# Side-chain changes in a minibinder against an N-acetyltransferase domain-containing protein

The binder covers a surface of strands and loops on an N-acetyltransferase domain-containing protein, where aromatic and aliphatic side chains lie among charged groups and exposed backbone. The binder itself is a helical chain of 66 residues.

Target sequence: MPDMLVRLYALPEGRASRLGTDVTIRRALAAERRTVVAWIEERFGSLWAGEAEAALSSTPTRIHIALCKGELSGFACHDVTALGFFGPTGVDEARRGRGIGEALLFESLSAMRAAGYAYAIIGGVGPADFYARAVGAVEIPDSTPGIYADMLSPDETGT

Starting binder: SEAAYERSNALAYRLLRRIFEGQSRRSDNLSDDEIEALIRKLLGPPYDRFLAELGGSPAALRERYR

Each step makes one change to the best design so far and is compared with that design. All structures and effects on binding come from computation, and none has been measured experimentally.

## 1. R26->N

Binder R26, in helix 1, only grazes target P145. The predicted result of R26->N is that binding holds steady. Asparagine finds no lasting contact, suggesting that this position contributes little, and R26 stays.

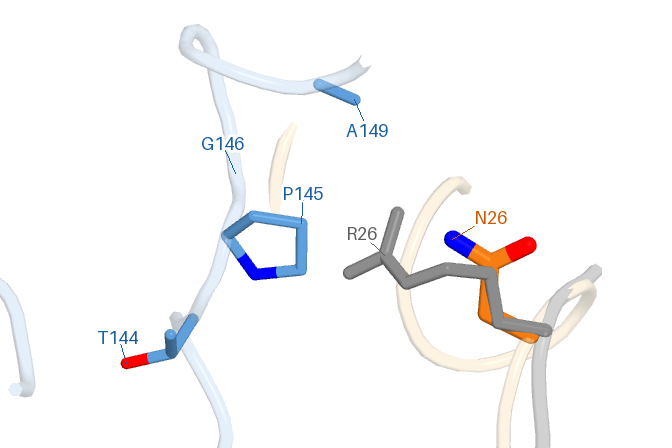
R26->N near target T144, P145 and G146, with the old side chain gray, the new one orange and target residues blue. These views use one predicted model apiece and draw its polar contacts as dashes; the description keeps to bonds found in a majority of the models.

## 2. L42->M

In helix 2, binder L42 hydrogen-bonds through its backbone to target R7. It would seem that L42->M leaves predicted affinity where it was. Methionine keeps that bond and reaches target I140, but binder N9, L15 and Q23 lose contact with target Y119, F85 and D142, respectively. Gains and losses may cancel, and the change is set aside.

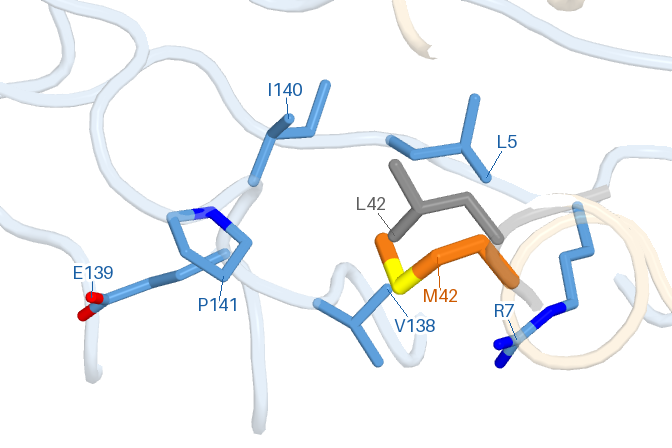
L42->M beside target L5, R7 and I140.

## 3. R7->E

R7->E reverses the charge of a binder helix 1 residue that brushes target A115. When it is tried, modelled binding stays level. Glutamate has no consistent partner, so charge here probably matters little, and the binder keeps its arginine.

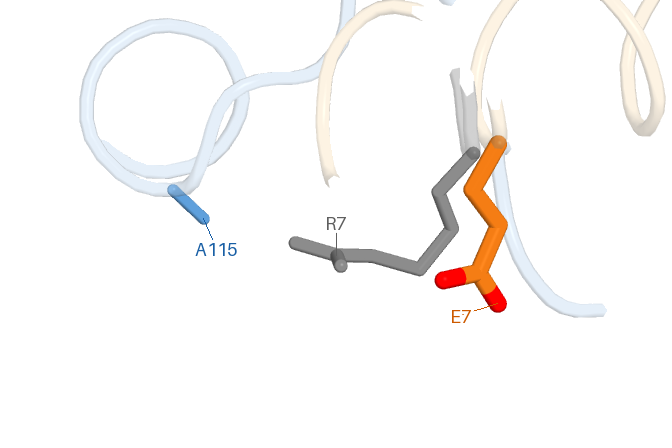
Binder R7->E beside target A115.

## 4. P46->I

Binder P46, in helix 3, rests against target Y9 and Y119. If P46->I is introduced, binding is expected to weaken. The variant cannot be placed reliably on the target, so its contacts are unknown. Proline's compact ring may fit the tyrosines better than a branched side chain, and it is retained.

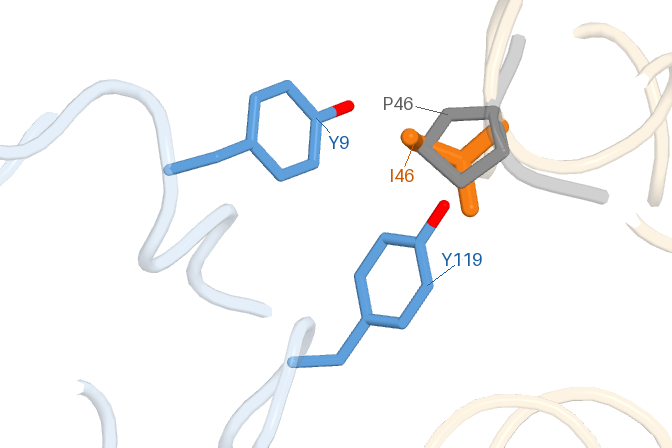
P46->I beside target Y9 and Y119.

## 5. G22->R

Binder G22, in helix 1, has no regular contact with the target. The takeaway for G22->R is that predicted binding improves, and the change is carried forward.

Arginine makes no persistent contact either. Elsewhere, binder N9 loses its hydrogen bond to target Y119, and binder D28 no longer lies close to the like-charged target D142. The contacts do not clearly explain the gain, although reduced repulsion or a helix stiffened by replacing glycine could contribute.

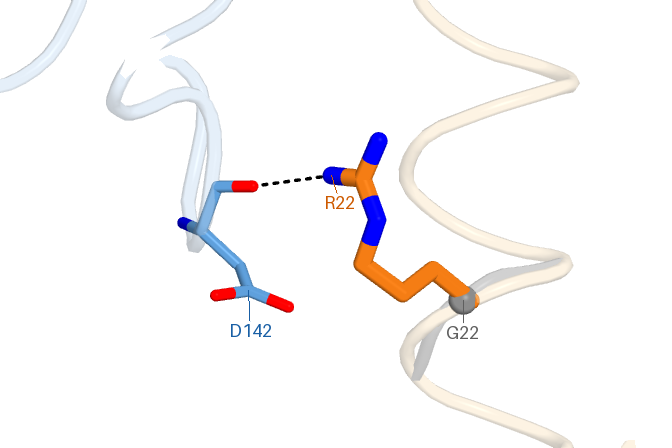
G22->R near target D142, with the old binder laid onto the new pose.

## 6. S8->T

Binder S8, in helix 1, sits against target Y117 and hydrogen-bonds to the target backbone at A118 and Y119. S8->T appears to leave computed affinity lower, so serine stays. Threonine touches target Y117 and A118 without those bonds, while binder S1 and A4 lose contact with target A115 and G116. Its extra methyl group may keep the hydroxyl from lining up with the backbone.

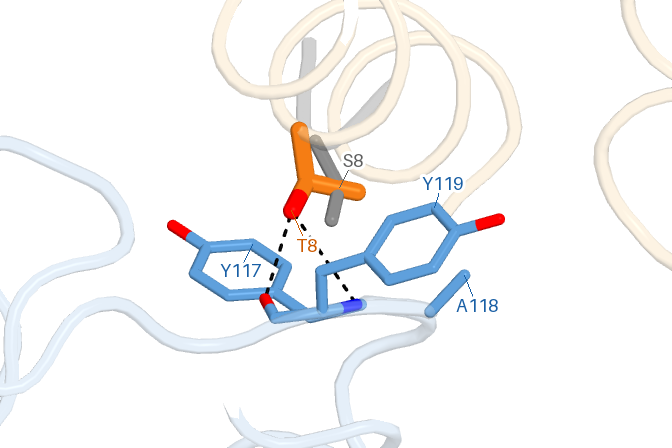
S8->T beside target Y117, A118 and Y119.

## 7. S8->V

S8->V removes the hydroxyl with which the same serine bonds to target A118 and Y119. With valine tried, binding drops in the model, and the change is rejected. No dependable pose emerges. Valine and threonine both branch close to the backbone, which suggests that the site prefers a small, unbranched hydrogen-bonding residue.

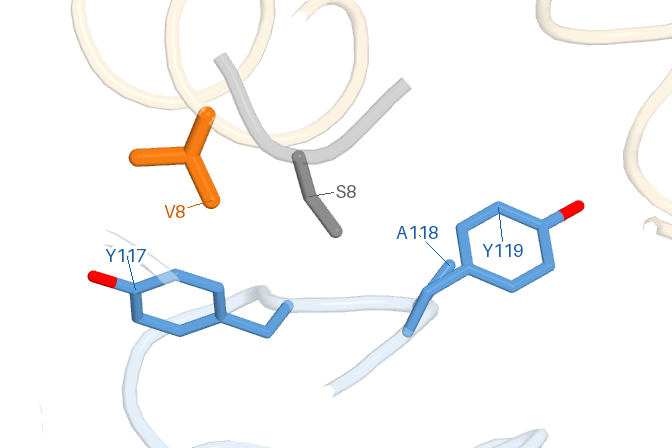
S8->V beside target Y117, A118 and Y119.

## 8. L43->A

Binder L43, in helix 2, lies against target L5 and Y119, and its backbone hydrogen-bonds to target Y9 and Y119. If L43->A is made, binding is predicted to weaken sharply, so leucine remains. The variant's placement is uncertain. Alanine could in principle make the same backbone bonds, so the likelier cause is the loss of the nonpolar bulk that seats this segment.

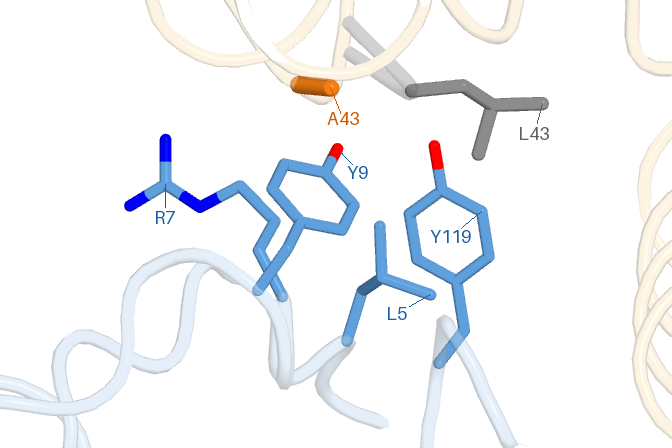
L43->A among target L5, R7, Y9 and Y119.

## 9. P45->V

Binder P45, in helix 3, leans on target Y9. For P45->V, the prediction is that binding deteriorates severely, and proline is kept. There is no trustworthy pose to inspect. Because proline restricts backbone rotation, it may hold the start of this helix in a shape that presents the neighbouring residues to the target.

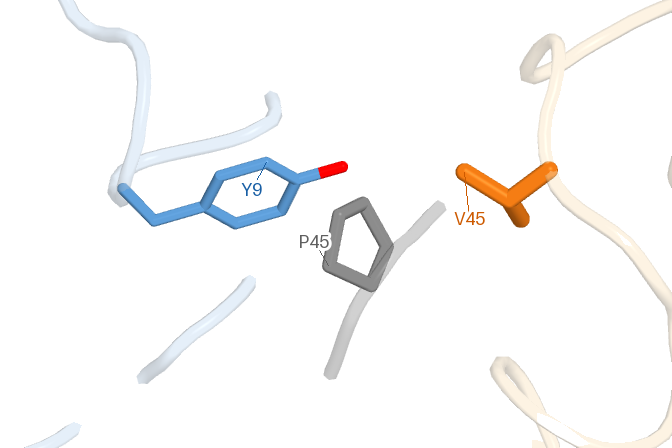
P45->V beside target Y9, with the variant laid onto the earlier design's pose.

## 10. A12->W

Binder A12, in helix 1, meets target Y119 with its methyl group. It would seem that A12->W leaves modelled affinity far lower, and alanine stays. No convincing bound arrangement is found. The helix probably approaches the target too closely here to accommodate an indole ring.

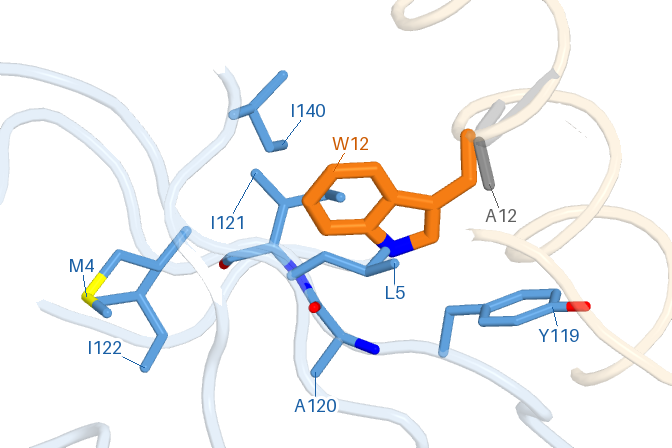
A12->W near target L5, Y119, I121 and I140, with the variant laid onto the earlier design's pose.

## 11. L15->Y

In the best design so far, L15 of binder helix 1 contacts target I121. When L15->Y is tried, predicted binding rises, and the change joins R22.

Tyrosine keeps the I121 contact, extends to target F85 and D3, and hydrogen-bonds to D3. A ring tipped with a hydroxyl plausibly suits this nonpolar patch with an acidic edge. Elsewhere, binder N9 bonds to target Y119 again, binder L11 meets target L83, and binder R22 bonds to the backbone of target P145. Binder S1, P45 and P46 lose contact with target A115, Y9 and Y119, respectively.

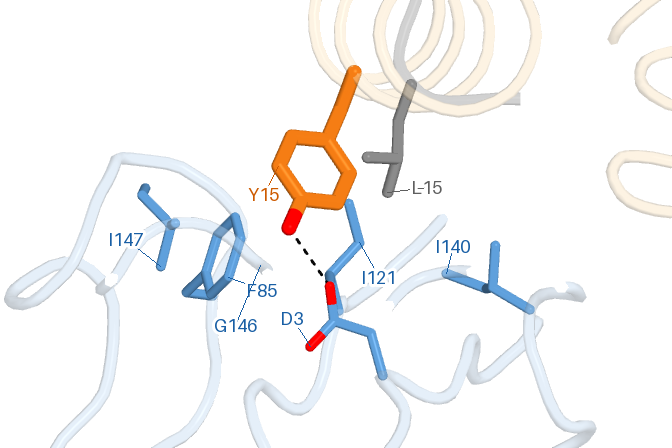
L15->Y among target D3, F85 and I121.

## 12. Y15->K

Y15->K puts a positive charge in place of the ring that touches target D3, F85 and I121. If it is introduced, binding is expected to weaken greatly, so tyrosine is retained. Lysine forms a salt bridge with target D3 and touches target I121 and I140, but misses F85. Binder S8, N9 and L11 also lose interactions, although binder S1, A4 and R7 gain some. Charge pairing apparently cannot replace the ring's packing.

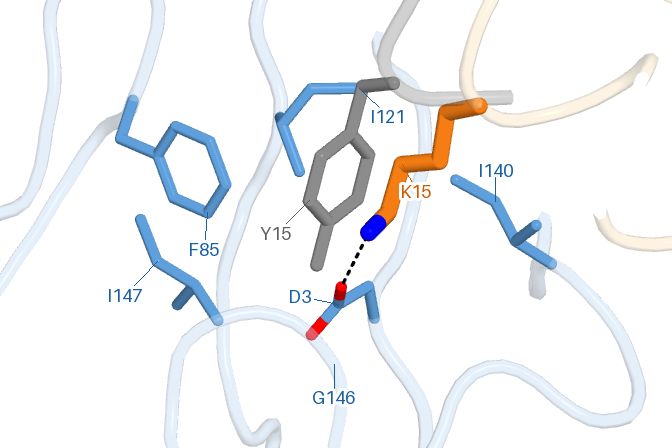
Y15->K among target D3, F85, I121 and I140.

## 13. N9->F

Binder N9, in helix 1, hydrogen-bonds to target Y119. The takeaway for N9->F is that computed binding improves greatly, and it is carried forward with Y15 and R22.

Phenylalanine lies against target Y119, whose ring may be better served by a nonpolar neighbour than by a hydrogen bond that comes and goes between variants. Binder Y5 gains a backbone bond to target G116, and binder P45 and P46 regain target Y9 and Y119, while binder L43 loses touch with target L5.

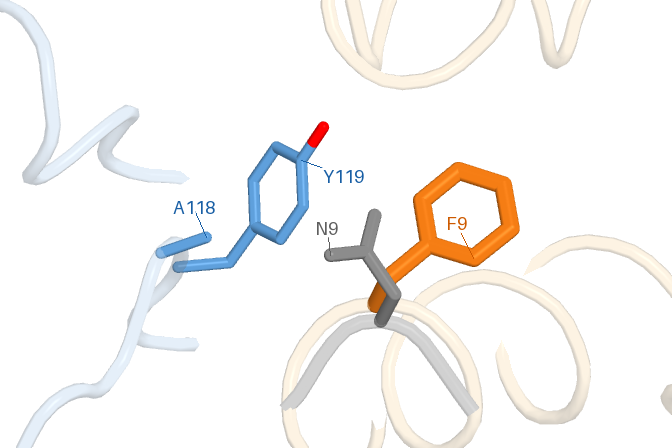
N9->F beside target A118 and Y119.

## 14. D28->E

In the best design so far, binder loop residue D28 again lies near target D142, also negative. D28->E seems to leave predicted affinity unchanged and is not adopted. Glutamate has no stable target contact, so the repulsion it avoids is probably minor.

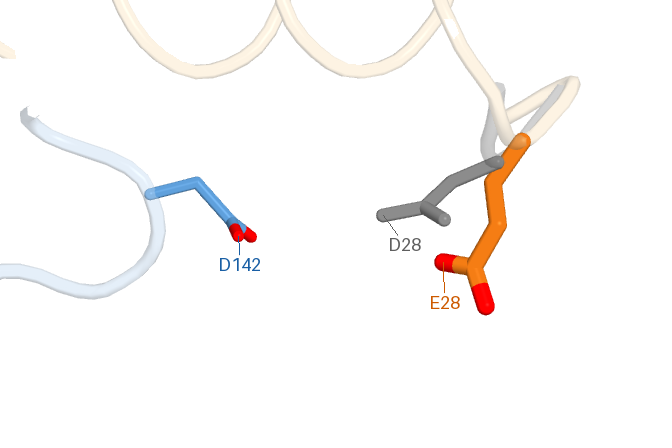
D28->E near target D142.

## 15. L42->M

Binder L42 still bonds through its backbone to target R7, now with F9, Y15 and R22 in the binder. When L42->M is tried in this setting, modelled binding holds steady, and leucine stays. Methionine preserves the bond and adds contact with target L5 and I140. The backbone, common to both residues, may matter more here than extra packing.

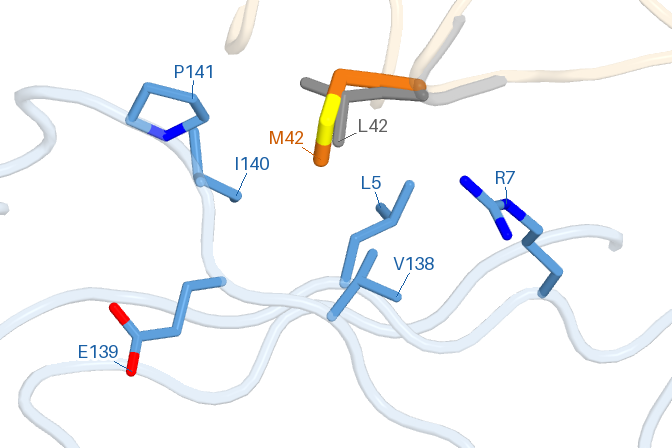
L42->M beside target L5, R7 and I140.

## 16. Q23->Y

Binder Q23, in helix 1, lies against target D142. If Q23->Y is introduced, binding is predicted to stay about the same, and glutamine is kept. Tyrosine touches the same aspartate, and its larger ring apparently finds nothing more to grip on this loop.

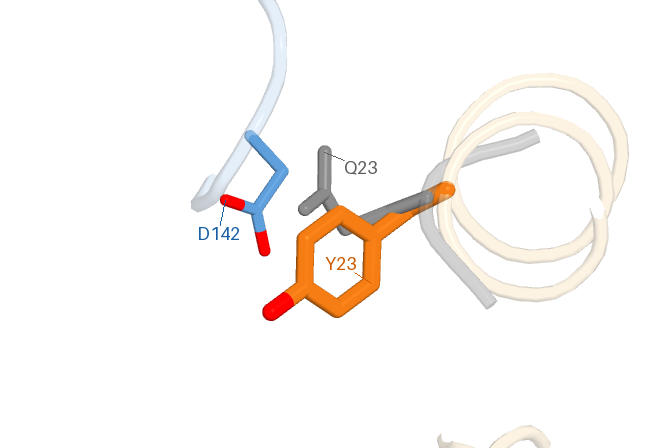
Q23->Y beside target D142.

## 17. Y15->T

Y15->T shortens the binder side chain that spans target D3, F85 and I121, while keeping a hydroxyl. The predicted result is that binding deteriorates sharply, and the change is rejected. Threonine touches only I121, probably because it is too short to cross the patch. Binder R22 also loses its bonds to the target backbone at D142 and P145, and binder P45 parts from target Y9.

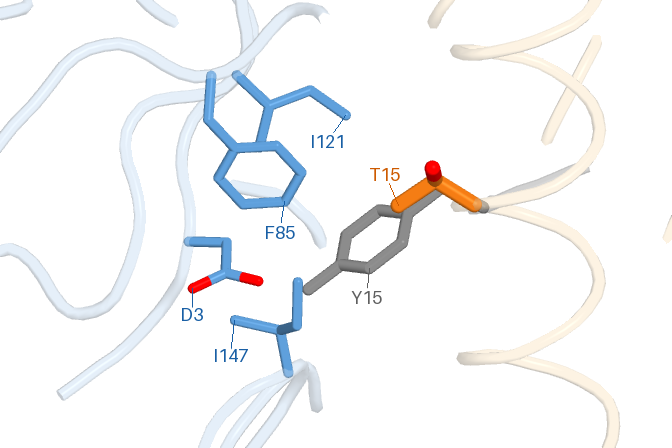
Y15->T among target D3, F85 and I121.

## The final design and what the target favors

The best design overall combines G22->R, L15->Y and N9->F. It is predicted to bind far better than the starting binder, and its interface is modelled with confidence.

Final binder: SEAAYERSFALAYRYLRRIFERQSRRSDNLSDDEIEALIRKLLGPPYDRFLAELGGSPAALRERYR

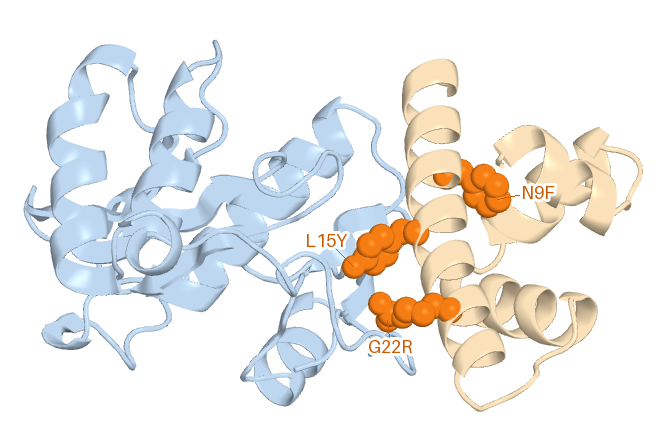
The final complex, with the target pale blue, the binder pale orange and the side chains that differ from the start as orange spheres.

The predictions favor a binder that surrounds target Y119 and nearby Y9 with well-fitted nonpolar side chains: phenylalanine at binder position 9, a small alanine at 12, leucine at 43, and prolines at 45 and 46. They also favor serine at binder position 8, bonding to the target backbone, and tyrosine at 15, covering target F85 and I121 while reaching D3. Arginine is preferred to glycine at binder position 22, although its bonds to the target loop appear only in later designs.

The changes tried at binder positions 7, 23, 26, 28 and 42 make little predicted difference. What the predictions disfavor is branching at position 8, tryptophan's bulk at 12, lysine or threonine in place of the ring at 15, trimming L43 to alanine, and exchanging either proline for a branched residue.